Target, an antibiotic biosynthesis monooxygenase from Alphaproteobacteria: MTSDPNSKPGFVVTVEFRLKTGAAEAFAKLIIENARRSLADEKGCRQFDVVVPAAEPDRVFLYEVYDDAEAFEAHKRTAHFLAFDQASAGLVIDRAIMLGTRAFH

Starting design, a 91-residue minibinder: MTAQELAEAFARYIERRKGGRVVADAEVYPDRDAKGEPEVVVDLVIRRRSTGEVLATPIYEWKVEPTPENAYEAVERFIAWFLRAFGHFLN

The predicted pose of the binder on its target:
Amino acid sequence: MTSDPNSKPGFVVTVEFRLKTGAAEAFAKLIIENARRSLADEKGCRQFDVVVPAAEPDRVFLYEVYDDAEAFEAHKRTAHFLAFDQASAGLVIDRAIMLGTRAFH
Amino acid sequence: MTAQELAEAFARYIERRKGGRVVADAEVYPDRDAKGEPEVVVDLVIRRRSTGEVLATPIYEWKVEPTPENAYEAVERFIAWFLRAFGHFLN
Repeated sequence: MTSDPNSKPGFVVTVEFRLKTGAAEAFAKLIIENARRSLADEKGCRQFDVVVPAAEPDRVFLYEVYDDAEAFEAHKRTAHFLAFDQASAGLVIDRAIMLGTRAFH
Repeated sequence: MTAQELAEAFARYIERRKGGRVVADAEVYPDRDAKGEPEVVVDLVIRRRSTGEVLATPIYEWKVEPTPENAYEAVERFIAWFLRAFGHFLN
């Protein structure tokens, strides 16, 4: 390896989920497993934070960092992402996604 | 005003607030989630006008039948989210 990937800005994905009433516990199990597998099994996944806002128990915020856009596309083809996406679909009212780069880290 | 027209109006608003330094392209369309259930998608691509560099690609997905009324509301929800999450971008 000839460079330090953490010295580069990285490709950022943020996601805000709004969950159906009563779905928070089931969703948490699914998203935490997806996060663990992403970090363990994807060379291009640098960071995957799962945040539950204190005042909004039916919302979940994700902060994800990948090497680049291609690494994020690869993430979306993994078995763990597809399993998460399928299993969680019925728990979600909506989601809002932003793609960008880290301007500072 | 259609959902697409509202989304395009918001894109023009962003361009004005950034002094013409960015180009914004907005779309609203029907899609299906991972279980095949219907949803409405609103997406926006913001680029730097001088270079074409993609600056942001916000996407909003609402799990509802894509009727004209729901599509319009999806754009309203997208705008509310964008302004809450990225309102400082427009300053």

The site centres on a target strand running from Ile93 to Gly100. It is flanked by helix residues Asp85, Gln86 and Ala89, and by Glu16, Arg18 and Arg59 on other strands. The binder pairs its third strand with this central strand, while a loop and its second helix supply further contacts.

All structures and effects here are computed from a predicted interface, not measured. Each round starts from the parent, the best design so far.

## Round 1: Glu61 and Arg77

The substitutions are glutamate 61 to glutamine, in the pairing strand, and arginine 77 to aspartate, in the second helix. The old residues form salt bridges with target Arg95 and Asp94, respectively.

The variant is expected to be a weaker binder. Gln61 still hydrogen-bonds to Arg95, but Asp77 makes no lasting contact. An acid facing the region around Asp94 may be unfavourable, though either substitution could be responsible.

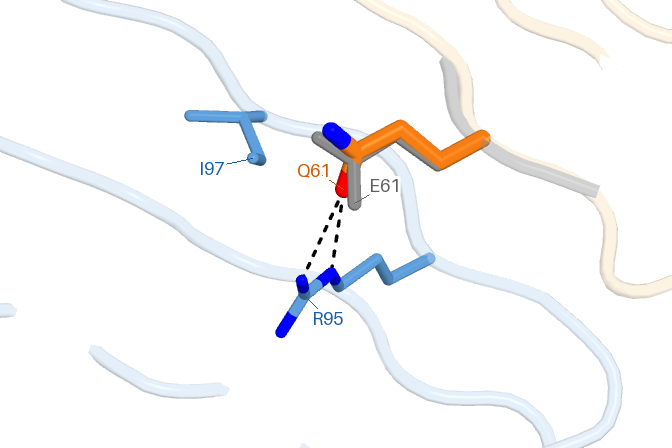
Glutamate 61 to glutamine, with the old side chain gray, the new one orange, and target Arg95 and Ile97 blue. In every panel, a dashed line is a polar contact in that particular model; the discussion ignores those that don't recur across predictions.

## Round 2: Trp62 and Trp81

This round changes tryptophan 62 to alanine and tryptophan 81 to arginine. Trp62 lies against target Ile93 and Asp94, and Trp81, in the helix, covers Ala96 and Ile97.

A weaker binder is expected. Ala62 hardly reaches the target, and Arg81 gives up Ile97 while gaining a salt bridge to target Glu16. That bridge probably cannot replace the lost hydrophobic packing.

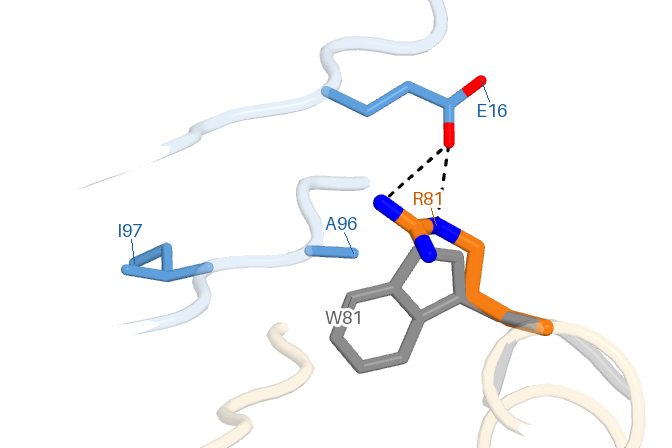
Tryptophan 81 to arginine, beside target Glu16, Ala96 and Ile97.

## Round 3: Ala34 and Ala56

The substitutions are alanine 34 to tyrosine, in the loop, and alanine 56 to tyrosine, in the pairing strand. Ala34 rests on target Asp85, and Ala56 grazes Leu99.

This design is expected to be a much weaker binder. Tyr34 touches Asp85 and Gln86, Tyr56 still only grazes Leu99, and binder Lys63 leaves target Ala89 and nears the like-charged Arg95. The added bulk may disturb the fit, but the contacts leave so large a drop unexplained.

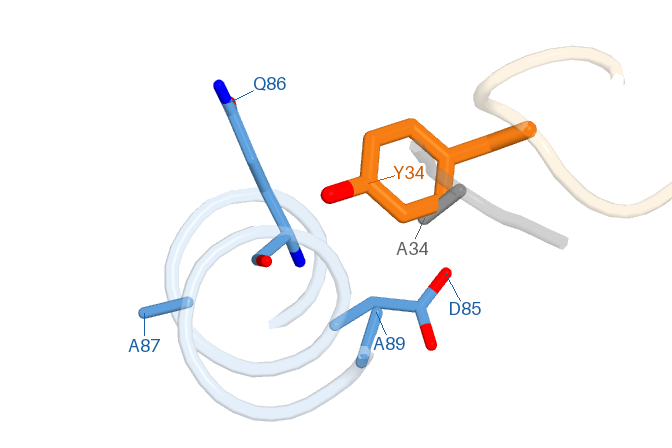
Alanine 34 to tyrosine, beside target Asp85, Gln86 and Ala89.

## Round 4: Asp33 and Glu61

Here the changes are aspartate 33 to serine, in the first strand, and glutamate 61 to asparagine. Asp33 brushes target Ala89, while Glu61 holds Arg95 through both backbone and side chain.

The expectation is a much weaker binder. Ser33 stays peripheral, Asn61 replaces the salt bridge with a hydrogen bond, and binder Lys63 loses its packing against target Val92 and Ile93. Asparagine is a poor strand former and may loosen the pairing, although its effect is not isolated.

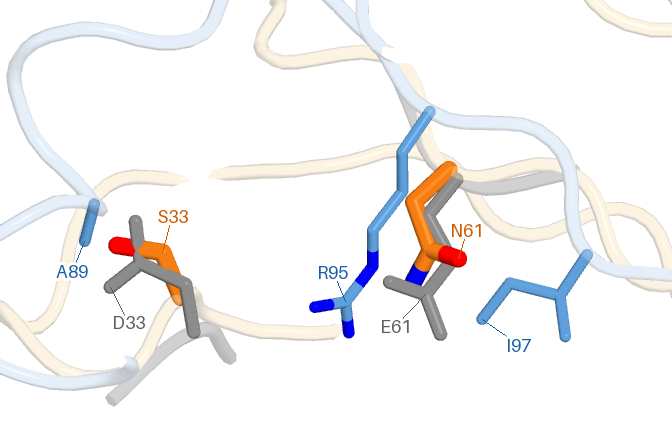
Glutamate 61 to asparagine and aspartate 33 to serine, with target Ala89, Arg95 and Ile97.

## Round 5: Lys63 and Arg77

This round makes lysine 63 to tryptophan and arginine 77 to tryptophan. Lys63 lies across target Ala89, Val92 and Ile93, and Arg77 pairs with Asp94.

The result is expected to be a much weaker binder. Trp63 keeps the backbone bond to Ile93 but shifts toward Asp94 and Arg95. Trp77 only skims target Arg18, and binder Ala34 comes off Asp85. Rigid rings may fit poorly where flexible, charged side chains sat.

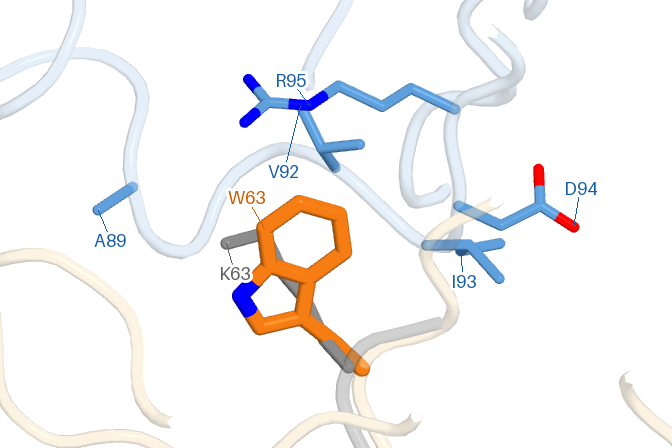
Lysine 63 to tryptophan, beside target Ala89 and Val92 through Arg95.

## Round 6: Lys35 and Leu55

The substitutions are lysine 35 to asparagine, in the loop, and leucine 55 to glutamate, in the pairing strand. Lys35 leans on target Gln86 and Ala89, whereas Leu55 has no consistent contact.

The variant is expected to be a stronger binder and becomes the parent. Asn35 hydrogen-bonds to the Gln86 backbone, and binder Ala34 now touches Gln86 too. Glu55 brushes target Gly100, Thr101, Phe104 and His105. A better-seated loop is a plausible cause, but the pair shares the credit.

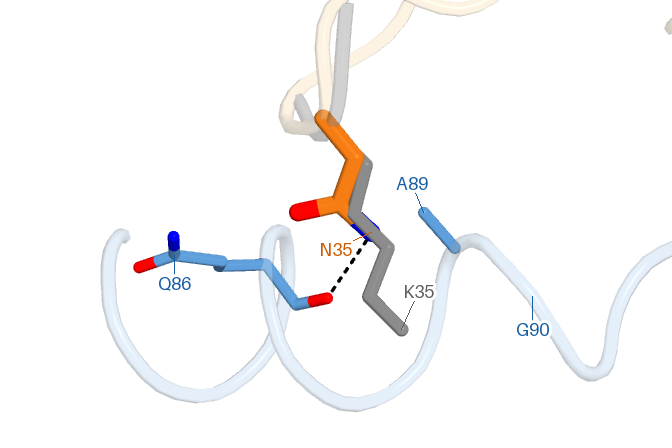
Lysine 35 to asparagine, beside target Gln86, Ala89 and Gly90.

## Round 7: Glu55

The substitution is glutamate 55 to proline, replacing a residue in light contact with the target's C-terminal stretch.

Expected binding is about unchanged, so the parent stays. Pro55 grazes target Leu99 and Gly100, which suggests that the glutamate side chain contributes little.

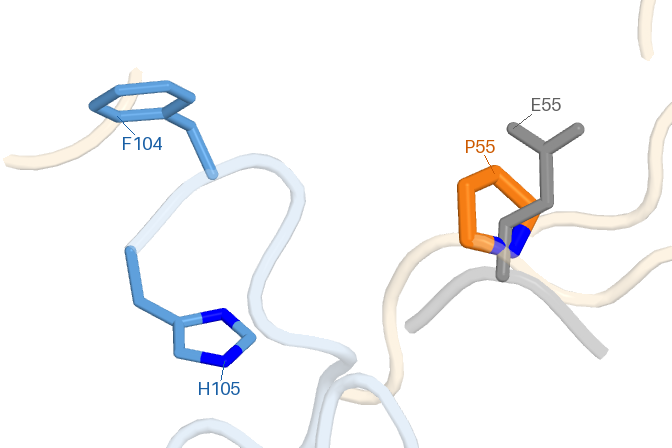
Glutamate 55 to proline, near target Phe104 and His105.

## Round 8: Pro58

This round changes proline 58 to phenylalanine. Pro58 sits within the pairing strand and scarcely contacts target Ile97 and Met98.

A stronger binder is expected, and it becomes the parent. Phe58 packs against Met98, and binder Ile59 now packs against Ile97. Aromatic rings suit methionine's greasy side chain, and removing proline may also make the strand more regular.

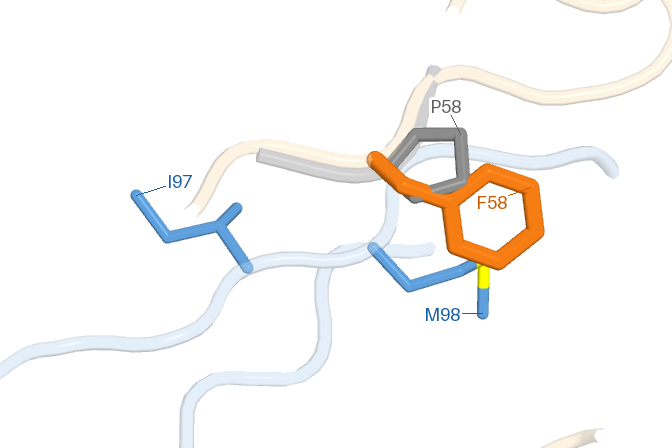
Proline 58 to phenylalanine, beside target Ile97 and Met98.

## Round 9: Glu61

The substitution is glutamate 61 to valine. Glu61 makes a backbone hydrogen bond and a salt bridge with target Arg95.

The design is expected to bind about as well as the parent, which is kept. Val61 retains the backbone bond and rests against Arg95. The salt bridge appears dispensable, at least with a good strand former in its place.

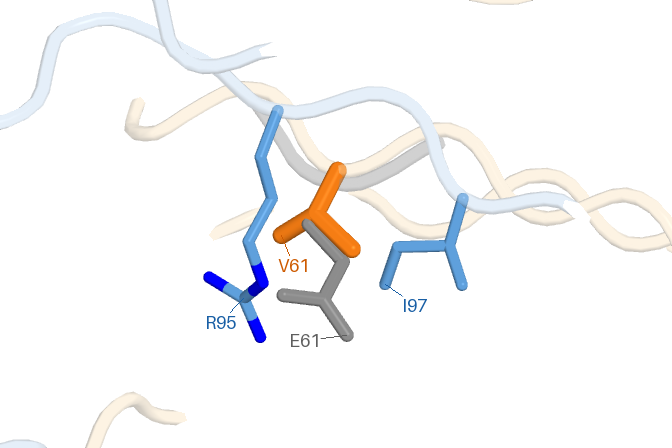
Glutamate 61 to valine, beside target Arg95 and Ile97.

## Round 10: Glu61 and Arg84

The changes are glutamate 61 to isoleucine and arginine 84 to methionine. Glu61 pairs with target Arg95. Arg84, in the helix, pairs with target Glu16 but lies near the like-charged Arg59.

No real change in binding is expected, and the parent stands. Ile61 behaves like valine, and Met84 drops out of contact. Losing an attraction and a repulsion together may roughly cancel.

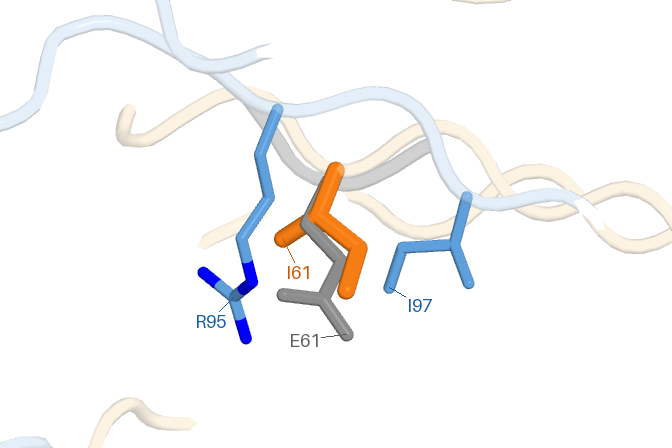
Glutamate 61 to isoleucine, beside target Arg95 and Ile97.

## Round 11: Glu39

This round changes glutamate 39 to methionine, in the second strand, where Glu39 has no persistent target contact.

The variant is expected to be a comparable binder and is not kept. Met39 also stays clear of the target, which probably explains the tolerance.

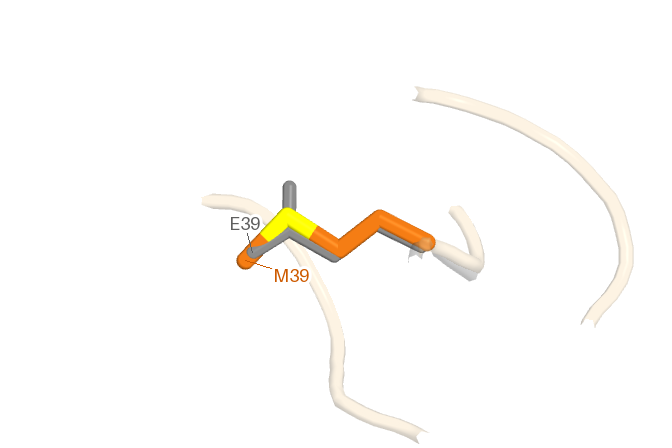
Glutamate 39 to methionine, with no target residue close enough to draw.

## Round 12: Trp62 and Leu83

The substitutions are tryptophan 62 to isoleucine and leucine 83 to isoleucine. Trp62 covers target Ile93 and Asp94, while Leu83, in the helix, lies off the interface.

Expected binding stays level, and the parent remains. Ile62 packs against Asp94 alone, Ile83 makes no contact, and binder Arg77 loses its salt bridge. Neither that bridge nor the tryptophan ring seems essential.

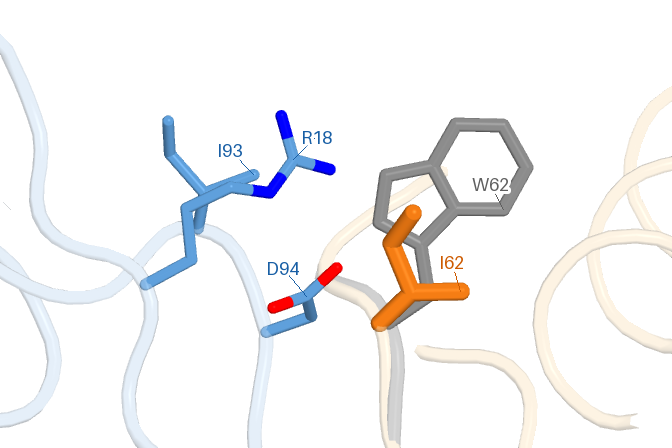
Tryptophan 62 to isoleucine, near target Arg18, Ile93 and Asp94.

## Round 13: Ala85

The substitution is alanine 85 to arginine, in the binder's helix. Ala85 just reaches target Glu16.

A binder of similar strength is expected, leaving the parent in place. Arg85 forms a salt bridge with Glu16, perhaps adding little because binder Arg84 already pairs with it.

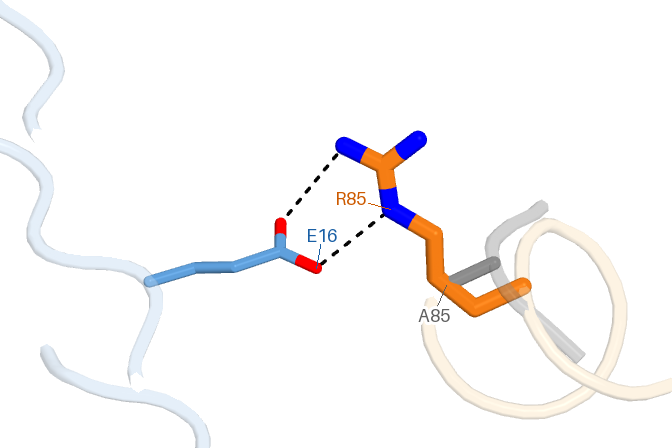
Alanine 85 to arginine, beside target Glu16.

## Round 14: Ala34 and Phe58

This round makes alanine 34 to glutamate and phenylalanine 58 to histidine. Ala34 rests on target Asp85 and Gln86, and Phe58 on Met98.

The design is expected to be a weaker binder. Glu34 gains a salt bridge to target Arg95 but brings its charge close to Asp85. His58 still touches Met98, with a more polar ring. Either mismatch could account for the loss.

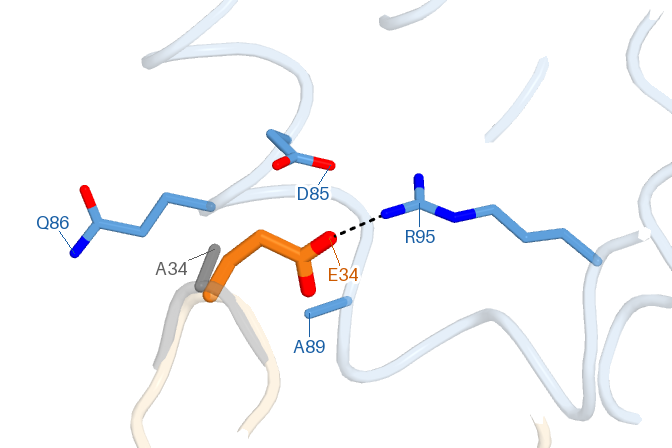
Alanine 34 to glutamate, among target Asp85, Gln86, Ala89 and Arg95.

## Round 15: Thr57 and Lys63

The changes are threonine 57 to valine and lysine 63 to glutamate. Both old residues make backbone hydrogen bonds, Thr57 with target Leu99 and Lys63 with Ile93. Lys63 also lies on Ala89 and Val92.

Binding is expected to be much the same, so the parent is retained. Both backbone bonds survive. Glu63 leaves Ala89 and Val92 for Ile93 and, along with binder Glu39, forms a salt bridge to Arg95. The preserved pairing probably matters more than the charge.

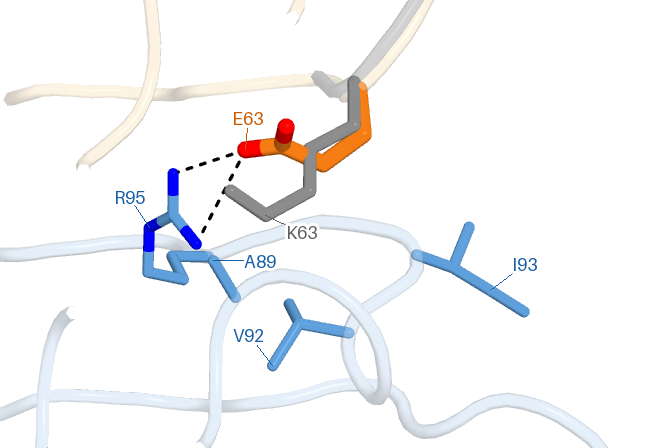
Lysine 63 to glutamate, beside target Ala89, Val92, Ile93 and Arg95.

## Round 16: Tyr60 and Trp62

The substitutions are tyrosine 60 to arginine and tryptophan 62 to tyrosine. Tyr60 hydrogen-bonds to target Asp94 and packs against it and Ala96. Trp62 covers Ile93 and Asp94.

A much weaker binder is expected. Arg60 forms a salt bridge with Asp94 but approaches target Arg18, and Tyr62 is almost out of contact. Binder Ile59 and Trp81 both lose their packing against Ile97. Repulsion and looser packing probably combine, though neither substitution is tested alone.

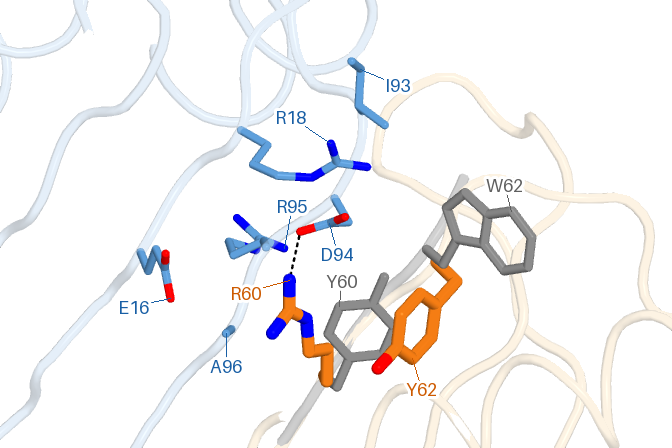
Tyrosine 60 to arginine and tryptophan 62 to tyrosine, with target Glu16, Arg18 and Ile93 through Ala96.

## The resulting design

The best design overall is the round 8 variant: MTAQELAEAFARYIERRKGGRVVADAEVYPDRDANGEPEVVVDLVIRRRSTGEVEATFIYEWKVEPTPENAYEAVERFIAWFLRAFGHFLN

It carries lysine 35 to asparagine, leucine 55 to glutamate and proline 58 to phenylalanine. Its interface is confidently predicted, and it is expected to be a much stronger binder than the starting design.

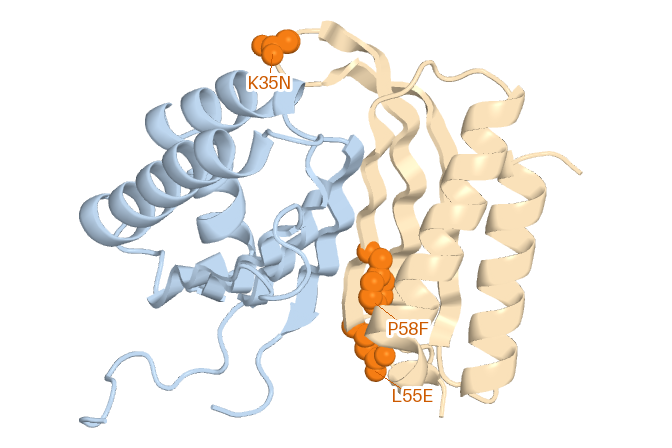
The final complex, with the target pale blue, the binder pale orange, and side chains that differ from the start as orange spheres.

## What this target wants

The predictions favor a regular strand in which binder positions 57, 59, 61 and 63 make backbone hydrogen bonds to target Leu99, Ile97, Arg95 and Ile93. Position 57 accepts threonine or valine, 61 accepts glutamate, valine or isoleucine, and 63 accepts lysine or glutamate.

Hydrophobic packing is favored alongside that strand. Phenylalanine at 58, against target Met98, is the one isolated gain. The best design also keeps binder Phe86 on Met98, Tyr60 on Asp94 and Ala96, and Trp81 on Ala96 and Ile97, while position 62 takes tryptophan or isoleucine. In the loop, the predictions favor a small residue at 34 and asparagine at 35, bonded to the target Gln86 backbone.

Added salt bridges bring no predicted gain. The features to avoid, all drawn from paired substitutions and so less certain, are bulky rings at 34, 56, 63 or 77, asparagine at 61, arginine in place of the aromatics at 60 or 81, and like charges near target Asp85 or Asp94.